Mutating a minibinder against a DUF4878 domain

A tyrosine in one of the target's helices meets the binder in two ways, lying against an isoleucine while hydrogen-bonding to an aspartate. The target is a DUF4878 domain-containing protein from Gemmatimonadota, possibly just one domain of it, and the binder is a helical protein of 84 residues. Every structure and effect here comes from prediction, and no binding was measured.

Target sequence: MRISVTVALLLAACGGGSNLGTAAPVASSAQALREFMKAAADSSISRMAELWGTSHGPAGATRNPADFEKRLILIQTYLRADSTKVVSDIGVPGEEDQRRLQVAIYRMGCMKQVPALMLRLKNGGWIVNNIELASAGNPARPCEES

Starting binder: MESLKERALELHKEAMELLLDEFSDEDFRKGIGIEKVDKYDILAVTMFYLERYAKENGEEEEFEELVKDIERFYEEAEKLEEEQ

In silico complex, binder last:
Amino acid sequence: MRISVTVALLLAACGGGSNLGTAAPVASSAQALREFMKAAADSSISRMAELWGTSHGPAGATRNPADFEKRLILIQTYLRADSTKVVSDIGVPGEEDQRRLQVAIYRMGCMKQVPALMLRLKNGGWIVNNIELASAGNPARPCEES
Amino acid sequence: MESLKERALELHKEAMELLLDEFSDEDFRKGIGIEKVDKYDILAVTMFYLERYAKENGEEEEFEELVKDIERFYEEAEKLEEEQ
């Protein structure tokens, strides 16, 4: 059995368990996703990093993973859109601190729906935990048929 | 012009490296749902880098013209692949 490097990494990275940062908490999961999408459109990696992360805190505060800025550049690339709209917001059964959202992105008159998992932090603020970029399609082929 | 085209080649290499580096992490790849990188993923990141570079350097019009040329090139390449 592999006792994972993950356990060793967590112990070795003892710089403080959680860091929620100083950004004002966003009290609504849908508003947090809208602000994340706006930050991506504005090319504000620092604001994206305040709104994306894990239960330990947003990546801009925890600085985990170490390459979080590169990951946010990739996320921003796939989320390029002429406009966006949150179209669904559903609870996760048994998980009051999680919600599943859908954001519609529009490019050149075509639409893709992108699932996002939102997470409520201990300070009551919501952030993006995961966003399914495959569902965004490829911004270089915005109206690719299926 | 020539300088933007030369920069495009450098940014294409950077886009390839970014995608290959980040997609080496299986958990990240699975988390975002993108199983493998193809030429259109590299193109998407390259175009994003080009747009940012052009914006920072006041070359938005040159970027828009370059985009049209790139789109034509890809359309022509796809036709040749279908015929070959």

That tyrosine is Y78. The site also includes the helical stretch from K70 to T77, charged loop residues D67 and R80, and a run from N130 to R141. Mutations always refer to the binder. Each candidate is built on and compared with the incumbent, the best design so far.

Q: Is E22Y+D41I predicted to retain, exceed or fall short of the starting design's binding?

A: It falls far short, and the model cannot place it reliably. Binder E22, in helix 1, forms a salt bridge with target R71, while D41, in helix 3, hydrogen-bonds to target Y78 and N138. Tyrosine lacks the charge and isoleucine cannot form side-chain hydrogen bonds, so either could be responsible.

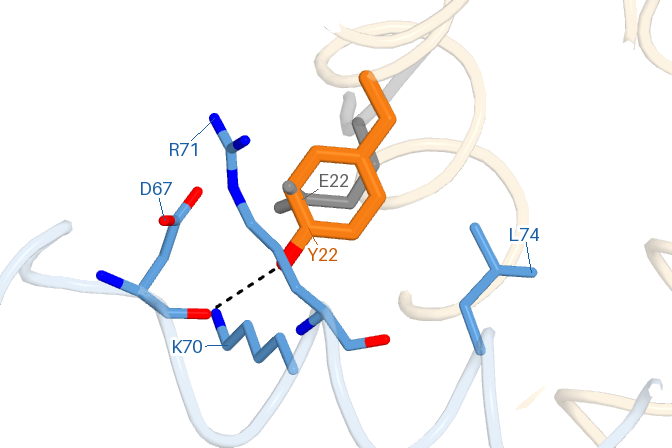
E22Y beside target D67, K70, R71 and L74, with the old side chain gray, the new one orange and target residues blue. Only one of the repeated predictions is pictured each time, with dashes for its possible hydrogen bonds; the text follows the consensus of the predictions, so the two can differ.

Q: Is Y40Q expected to bind the target worse?

A: Yes, much worse, with no dependable bound structure. Y40, in helix 3, rests against target R141 and hydrogen-bonds to N138 through its backbone. Glutamine keeps the backbone, so the likely loss is the aromatic ring, a flat surface well suited to lying along an arginine.

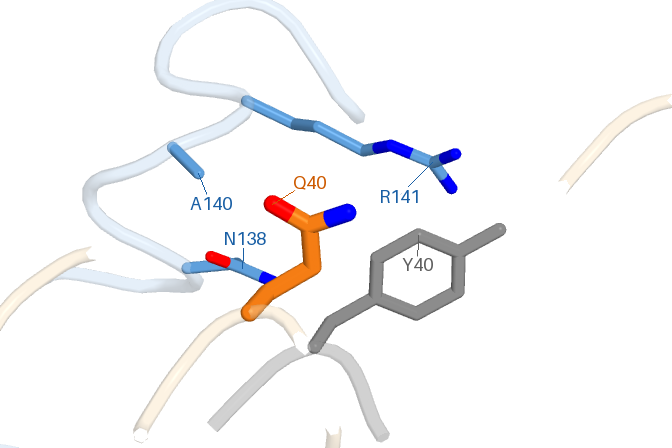
Y40Q with target N138, A140 and R141.

Q: What consequence does D41L have for predicted binding?

A: Binding becomes far weaker, and the binder's position is uncertain. Leucine is roughly the shape of aspartate but has no oxygens to accept hydrogen bonds from target Y78 and N138. This suggests that filling the space is not enough here.

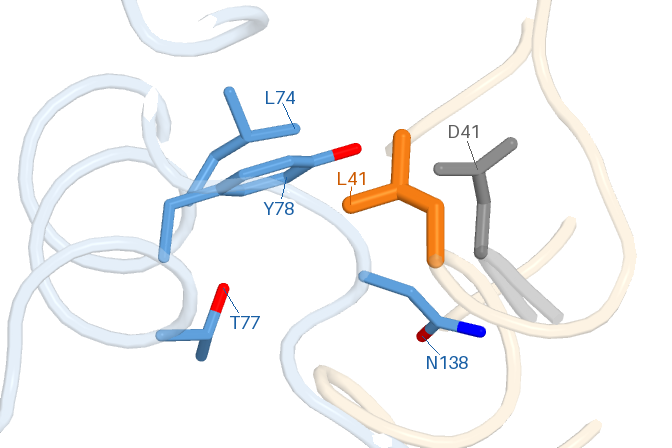
D41L with target L74, T77, Y78 and N138.

Q: How does L18N+Y40G change the modelled affinity?

A: It probably lowers it greatly, and no convincing complex emerges. L18, in helix 1, touches target K70 and L74, and asparagine makes that contact polar. Glycine removes the ring that meets target R141. The harm fits the Y40Q result, though the share due to L18N is unknown.

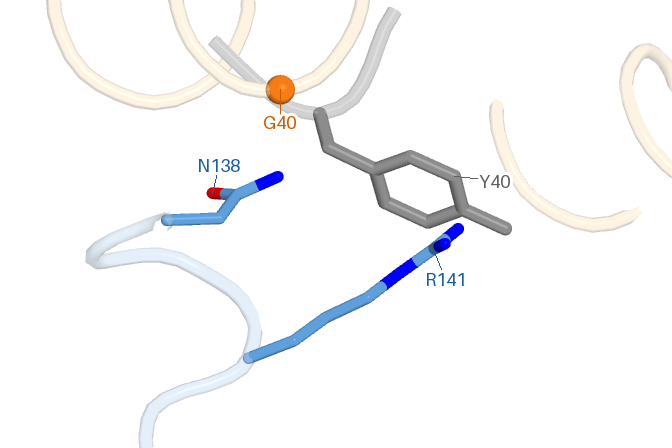
Y40G with target N138 and R141.

Q: Does E51K+R52M compromise predicted binding?

A: Yes, severely, leaving no trustworthy docking. Both positions are in helix 3, where E51 forms a salt bridge with target R80 and R52 has no consistent target contact. Putting a positive lysine opposite that arginine is the likelier cause, but neither mutation is tested alone.

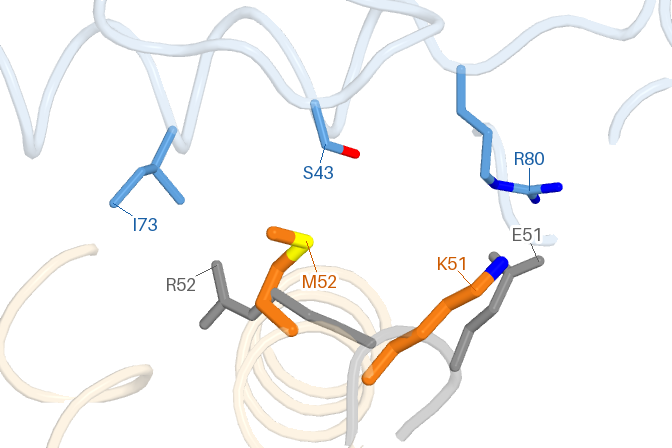
E51K+R52M with target S43, I73 and R80.

Q: Does I34V retain, exceed or fall short of the incumbent's computed binding?

A: It falls far short, and the model settles on no binding mode. I34, in the loop after helix 2, nestles against target Y78, L133 and A134. Valine is just one carbon smaller, which suggests that this hydrophobic patch needs the full reach of isoleucine.

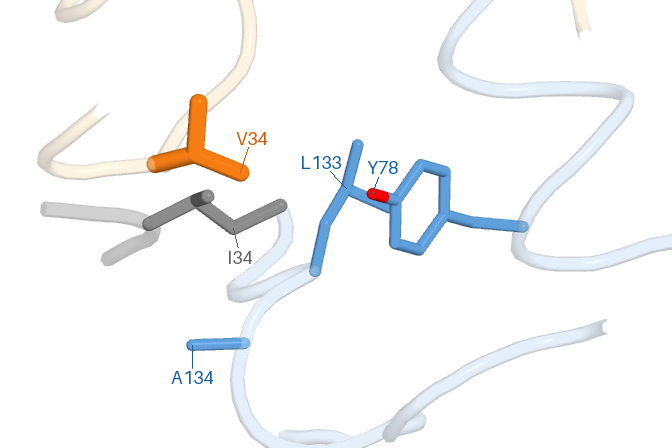
I34V with target Y78, L133 and A134.

Q: Is D41E going to bind worse in the model?

A: Yes, far worse, without a reliable placement. Glutamate keeps the charge but carries it one carbon farther out. Taken with D41L, this implies that the hydrogen bonds to target Y78 and N138 depend on both the chemistry and the length of aspartate.

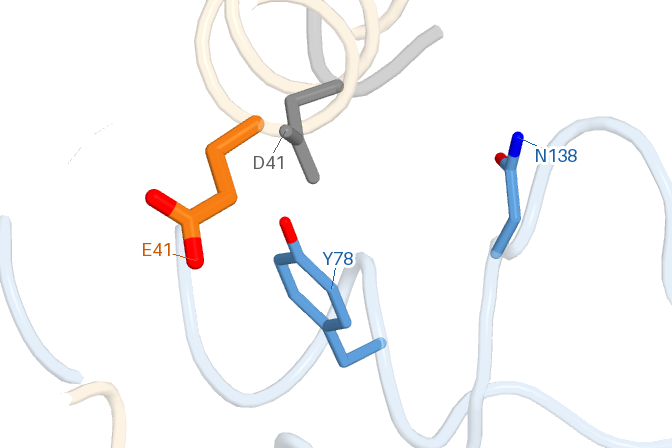
D41E with target Y78 and N138.

Q: What does K39M do to predicted binding?

A: Binding becomes stronger, and this candidate becomes the incumbent. Neither lysine nor methionine at this helix 3 position keeps contact with the target. Elsewhere, binder E22 now lies against target R71, and binder F28 reaches target I75. The effect may be an indirect shift in how the binder sits, since no contact at position 39 explains it.

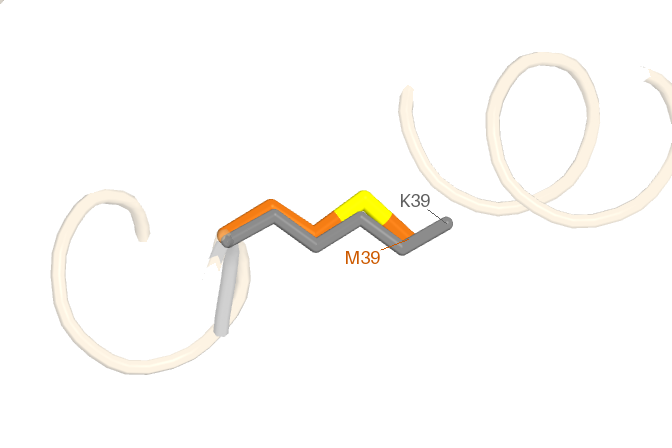
K39M, with no target residue near enough to be drawn.

Q: How does F48Y change the expected affinity?

A: It probably lowers it sharply. In the incumbent, F48 in helix 3 lies against target I73, Q76 and R80, and tyrosine keeps only I73 and Q76. Farther away, binder F28 loses target L74 and I75, and binder E22 trades its packing against R71 for D67. The added hydroxyl may fit poorly and nudge the whole binder.

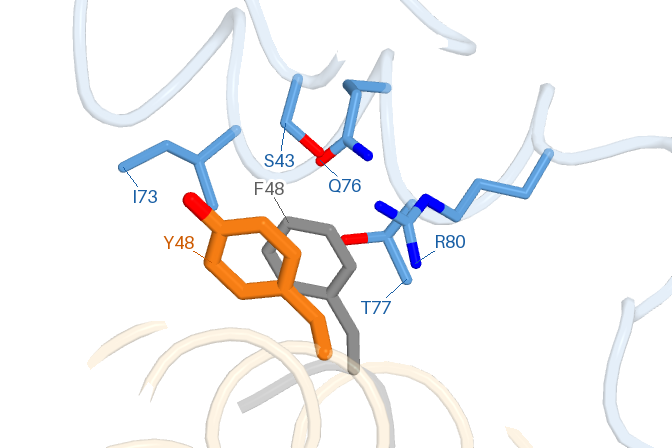
F48Y with target S43, I73, Q76, T77 and R80.

Q: Does M47K+I70L compromise modelled binding relative to the incumbent?

A: No, it is an improvement, and both mutations join K39M. Binder positions 47, in helix 3, and 70, in helix 4, have no lasting target contact before or after. The only interface change is that binder E22 stops touching target K70. The contacts do not explain the gain, and neither mutation can be credited alone.

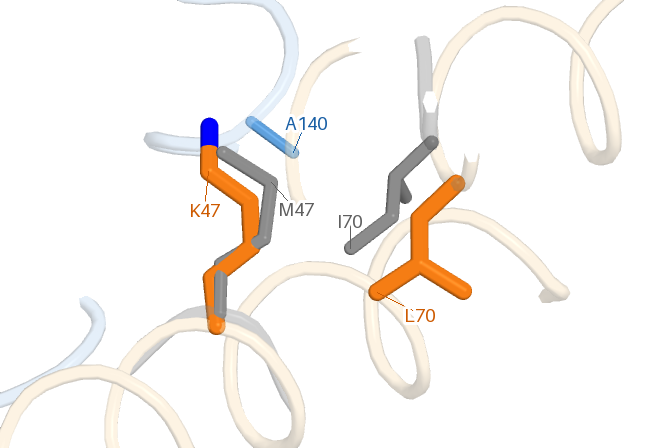
M47K+I70L with target A140.

Q: Is G33M+E51W predicted to retain, exceed or fall short of the incumbent's binding?

A: It falls far short, with no credible bound arrangement. G33, in the loop after helix 2, only grazes target A134, and methionine may crowd or stiffen that turn. Tryptophan removes the salt bridge to target R80. Both candidates that replace E51 fare badly, but each carries a second mutation.

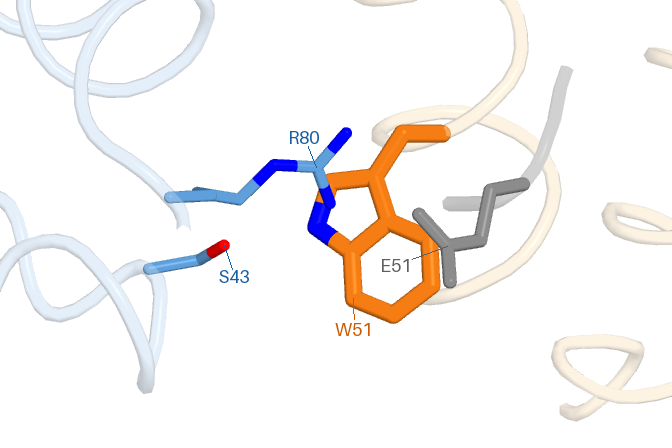
E51W, laid onto the earlier design's pose, with target S43 and R80.

Q: Is E22Q+E81L expected to bind worse?

A: No, better, and both mutations are carried forward. Binder E22 pairs with target R71 but also sits near the negative D67. Neutral glutamine gives up the salt bridge, hydrogen-bonds to both, and still lies against R71 and L74. Binder D21 now comes near D67, so some repulsion remains. An amide plausibly suits this mixed-charge spot, although E81L, in helix 4 and without steady target contact, may also contribute.

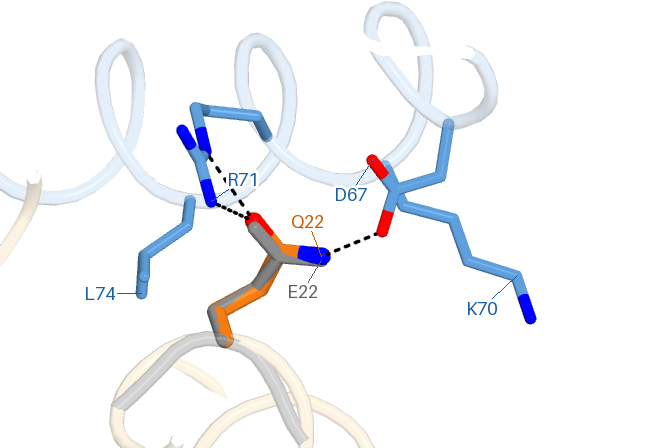
E22Q with target D67, K70, R71 and L74.

Q: What consequence does Q22Y+Y40Q have for computed binding?

A: Binding becomes much weaker, and the complex is no longer well defined. Tyrosine replaces the amide that links target D67 and R71, and glutamine replaces the ring now resting on target A140 and R141. Y40Q was damaging alone, so this says little about tyrosine at position 22.

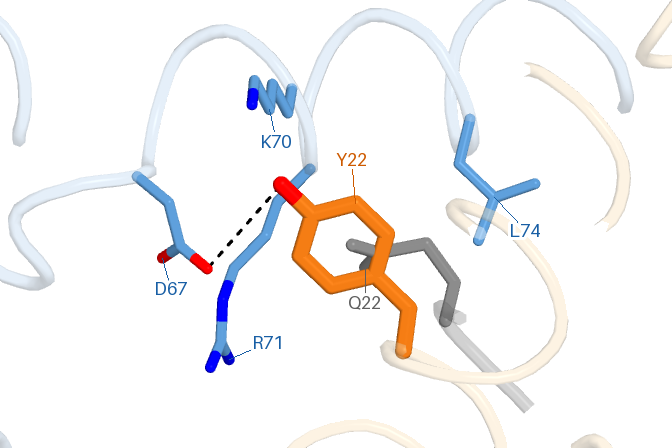
Q22Y with target D67, K70, R71 and L74.

Q: How does F28Y change predicted affinity?

A: It probably lowers it a great deal. F28, in helix 2, sits against target R71, L74 and I75, and tyrosine loses I75. The hydrogen bonds from binder Q22 to R71 and from binder D41 to N138 also disappear. Binder L18, Q22 and Y40 pick up contacts with target I73, K70 and N138 respectively, but these do not compensate. A hydroxyl seems to fit this largely nonpolar spot poorly.

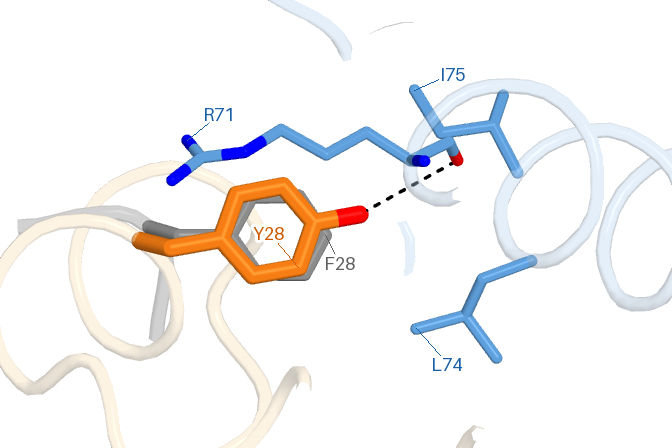
F28Y with target R71, L74 and I75.

Q: Does G31S+I32V compromise the expected binding?

A: No, it roughly matches the incumbent, which stays in place. At the end of helix 2, serine keeps the backbone hydrogen bond to target N130 and adds one from its side chain. Valine keeps the backbone bonds to target L133 and A134 and still touches L133, while binder Y40 loses target A140. This segment binds largely through its main chain, which may explain its tolerance.

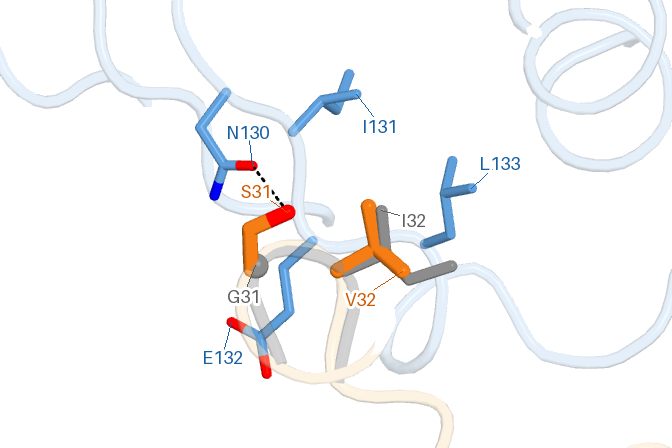
G31S+I32V with target N130, I131, E132 and L133.

Q: Does Y40L retain, exceed or fall short of the incumbent's modelled binding?

A: It falls far short. Leucine keeps contact with target R141, loses A140, and both touches N138 and hydrogen-bonds to it through the backbone. Those new contacts are not enough. Together with the glutamine and glycine results, this suggests that tyrosine's broad side chain matters more than hydrophobicity alone.

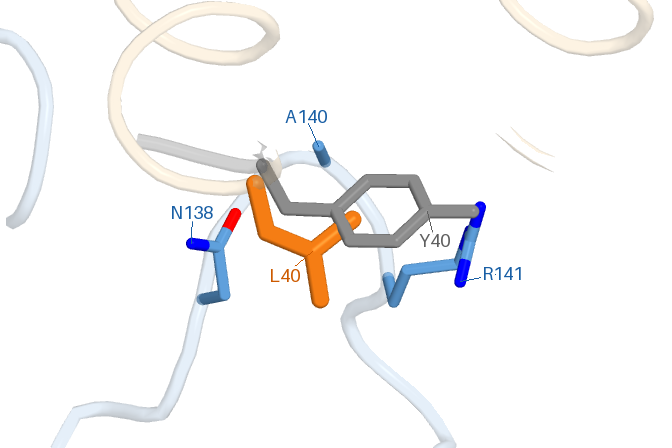
Y40L with target N138, A140 and R141.

Q: Is G33N+L43Q predicted to bind worse?

A: Yes, much worse, and the model finds no dependable fit. Asparagine adds a side chain where the loop brushes target A134, and glutamine puts a polar group where L43, in helix 3, covers target A140. Either a disturbed turn or a lost hydrophobic contact could account for it.

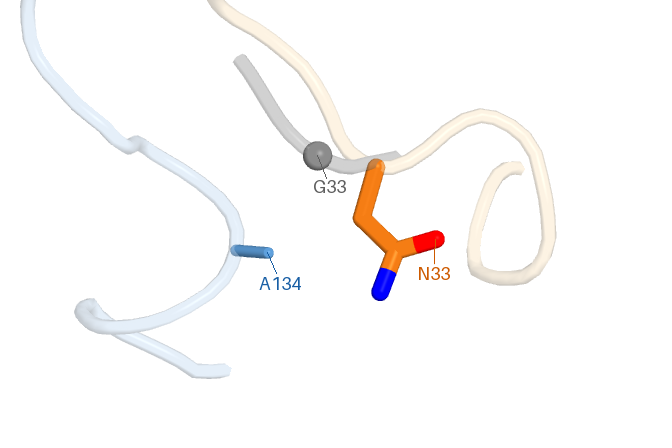
G33N with target A134.

The best design overall carries E22Q+K39M+M47K+I70L+E81L. It is predicted to bind far better than the starting design, and its interface is modelled with confidence.

Final binder: MESLKERALELHKEAMELLLDQFSDEDFRKGIGIEKVDMYDILAVTKFYLERYAKENGEEEEFEELVKDLERFYEEAEKLLEEQ

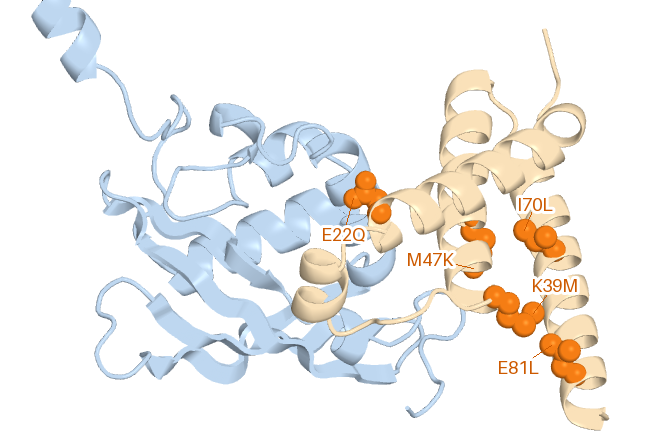
The final complex, with the target pale blue, the binder pale orange and the side chains that differ from the start as orange spheres.

The predictions favor a binder that covers the target's helix with nonpolar side chains: L19, F23 and F28 around target L74, and F48 against target I73, Q76 and T77. They favor phenylalanine over tyrosine at both 28 and 48. Around target Y78 they call for a close fit, with isoleucine at binder position 34 and aspartate at 41, and they prefer tyrosine at 40 against target A140 and R141. Binder positions 31 and 32 hold target N130, L133 and A134 through the backbone and tolerate the modest changes tried.

Charges are matched in the final model by binder D25, E51 and E78, which pair with target R71, R80 and R141 respectively. Between target D67 and R71, the predictions lean toward a neutral glutamine at position 22, though it was tested only with a second mutation. The other retained mutations lie outside the steady contacts, so such positions are worth exploring. The clearest things to avoid are an added hydroxyl at 28 or 48, a shorter side chain at 34, a longer or nonpolar one at 41, and loss of the ring at 40. On the weaker evidence of paired mutations, the predictions also disfavor replacing G33 or E51, or making L18 or L43 polar.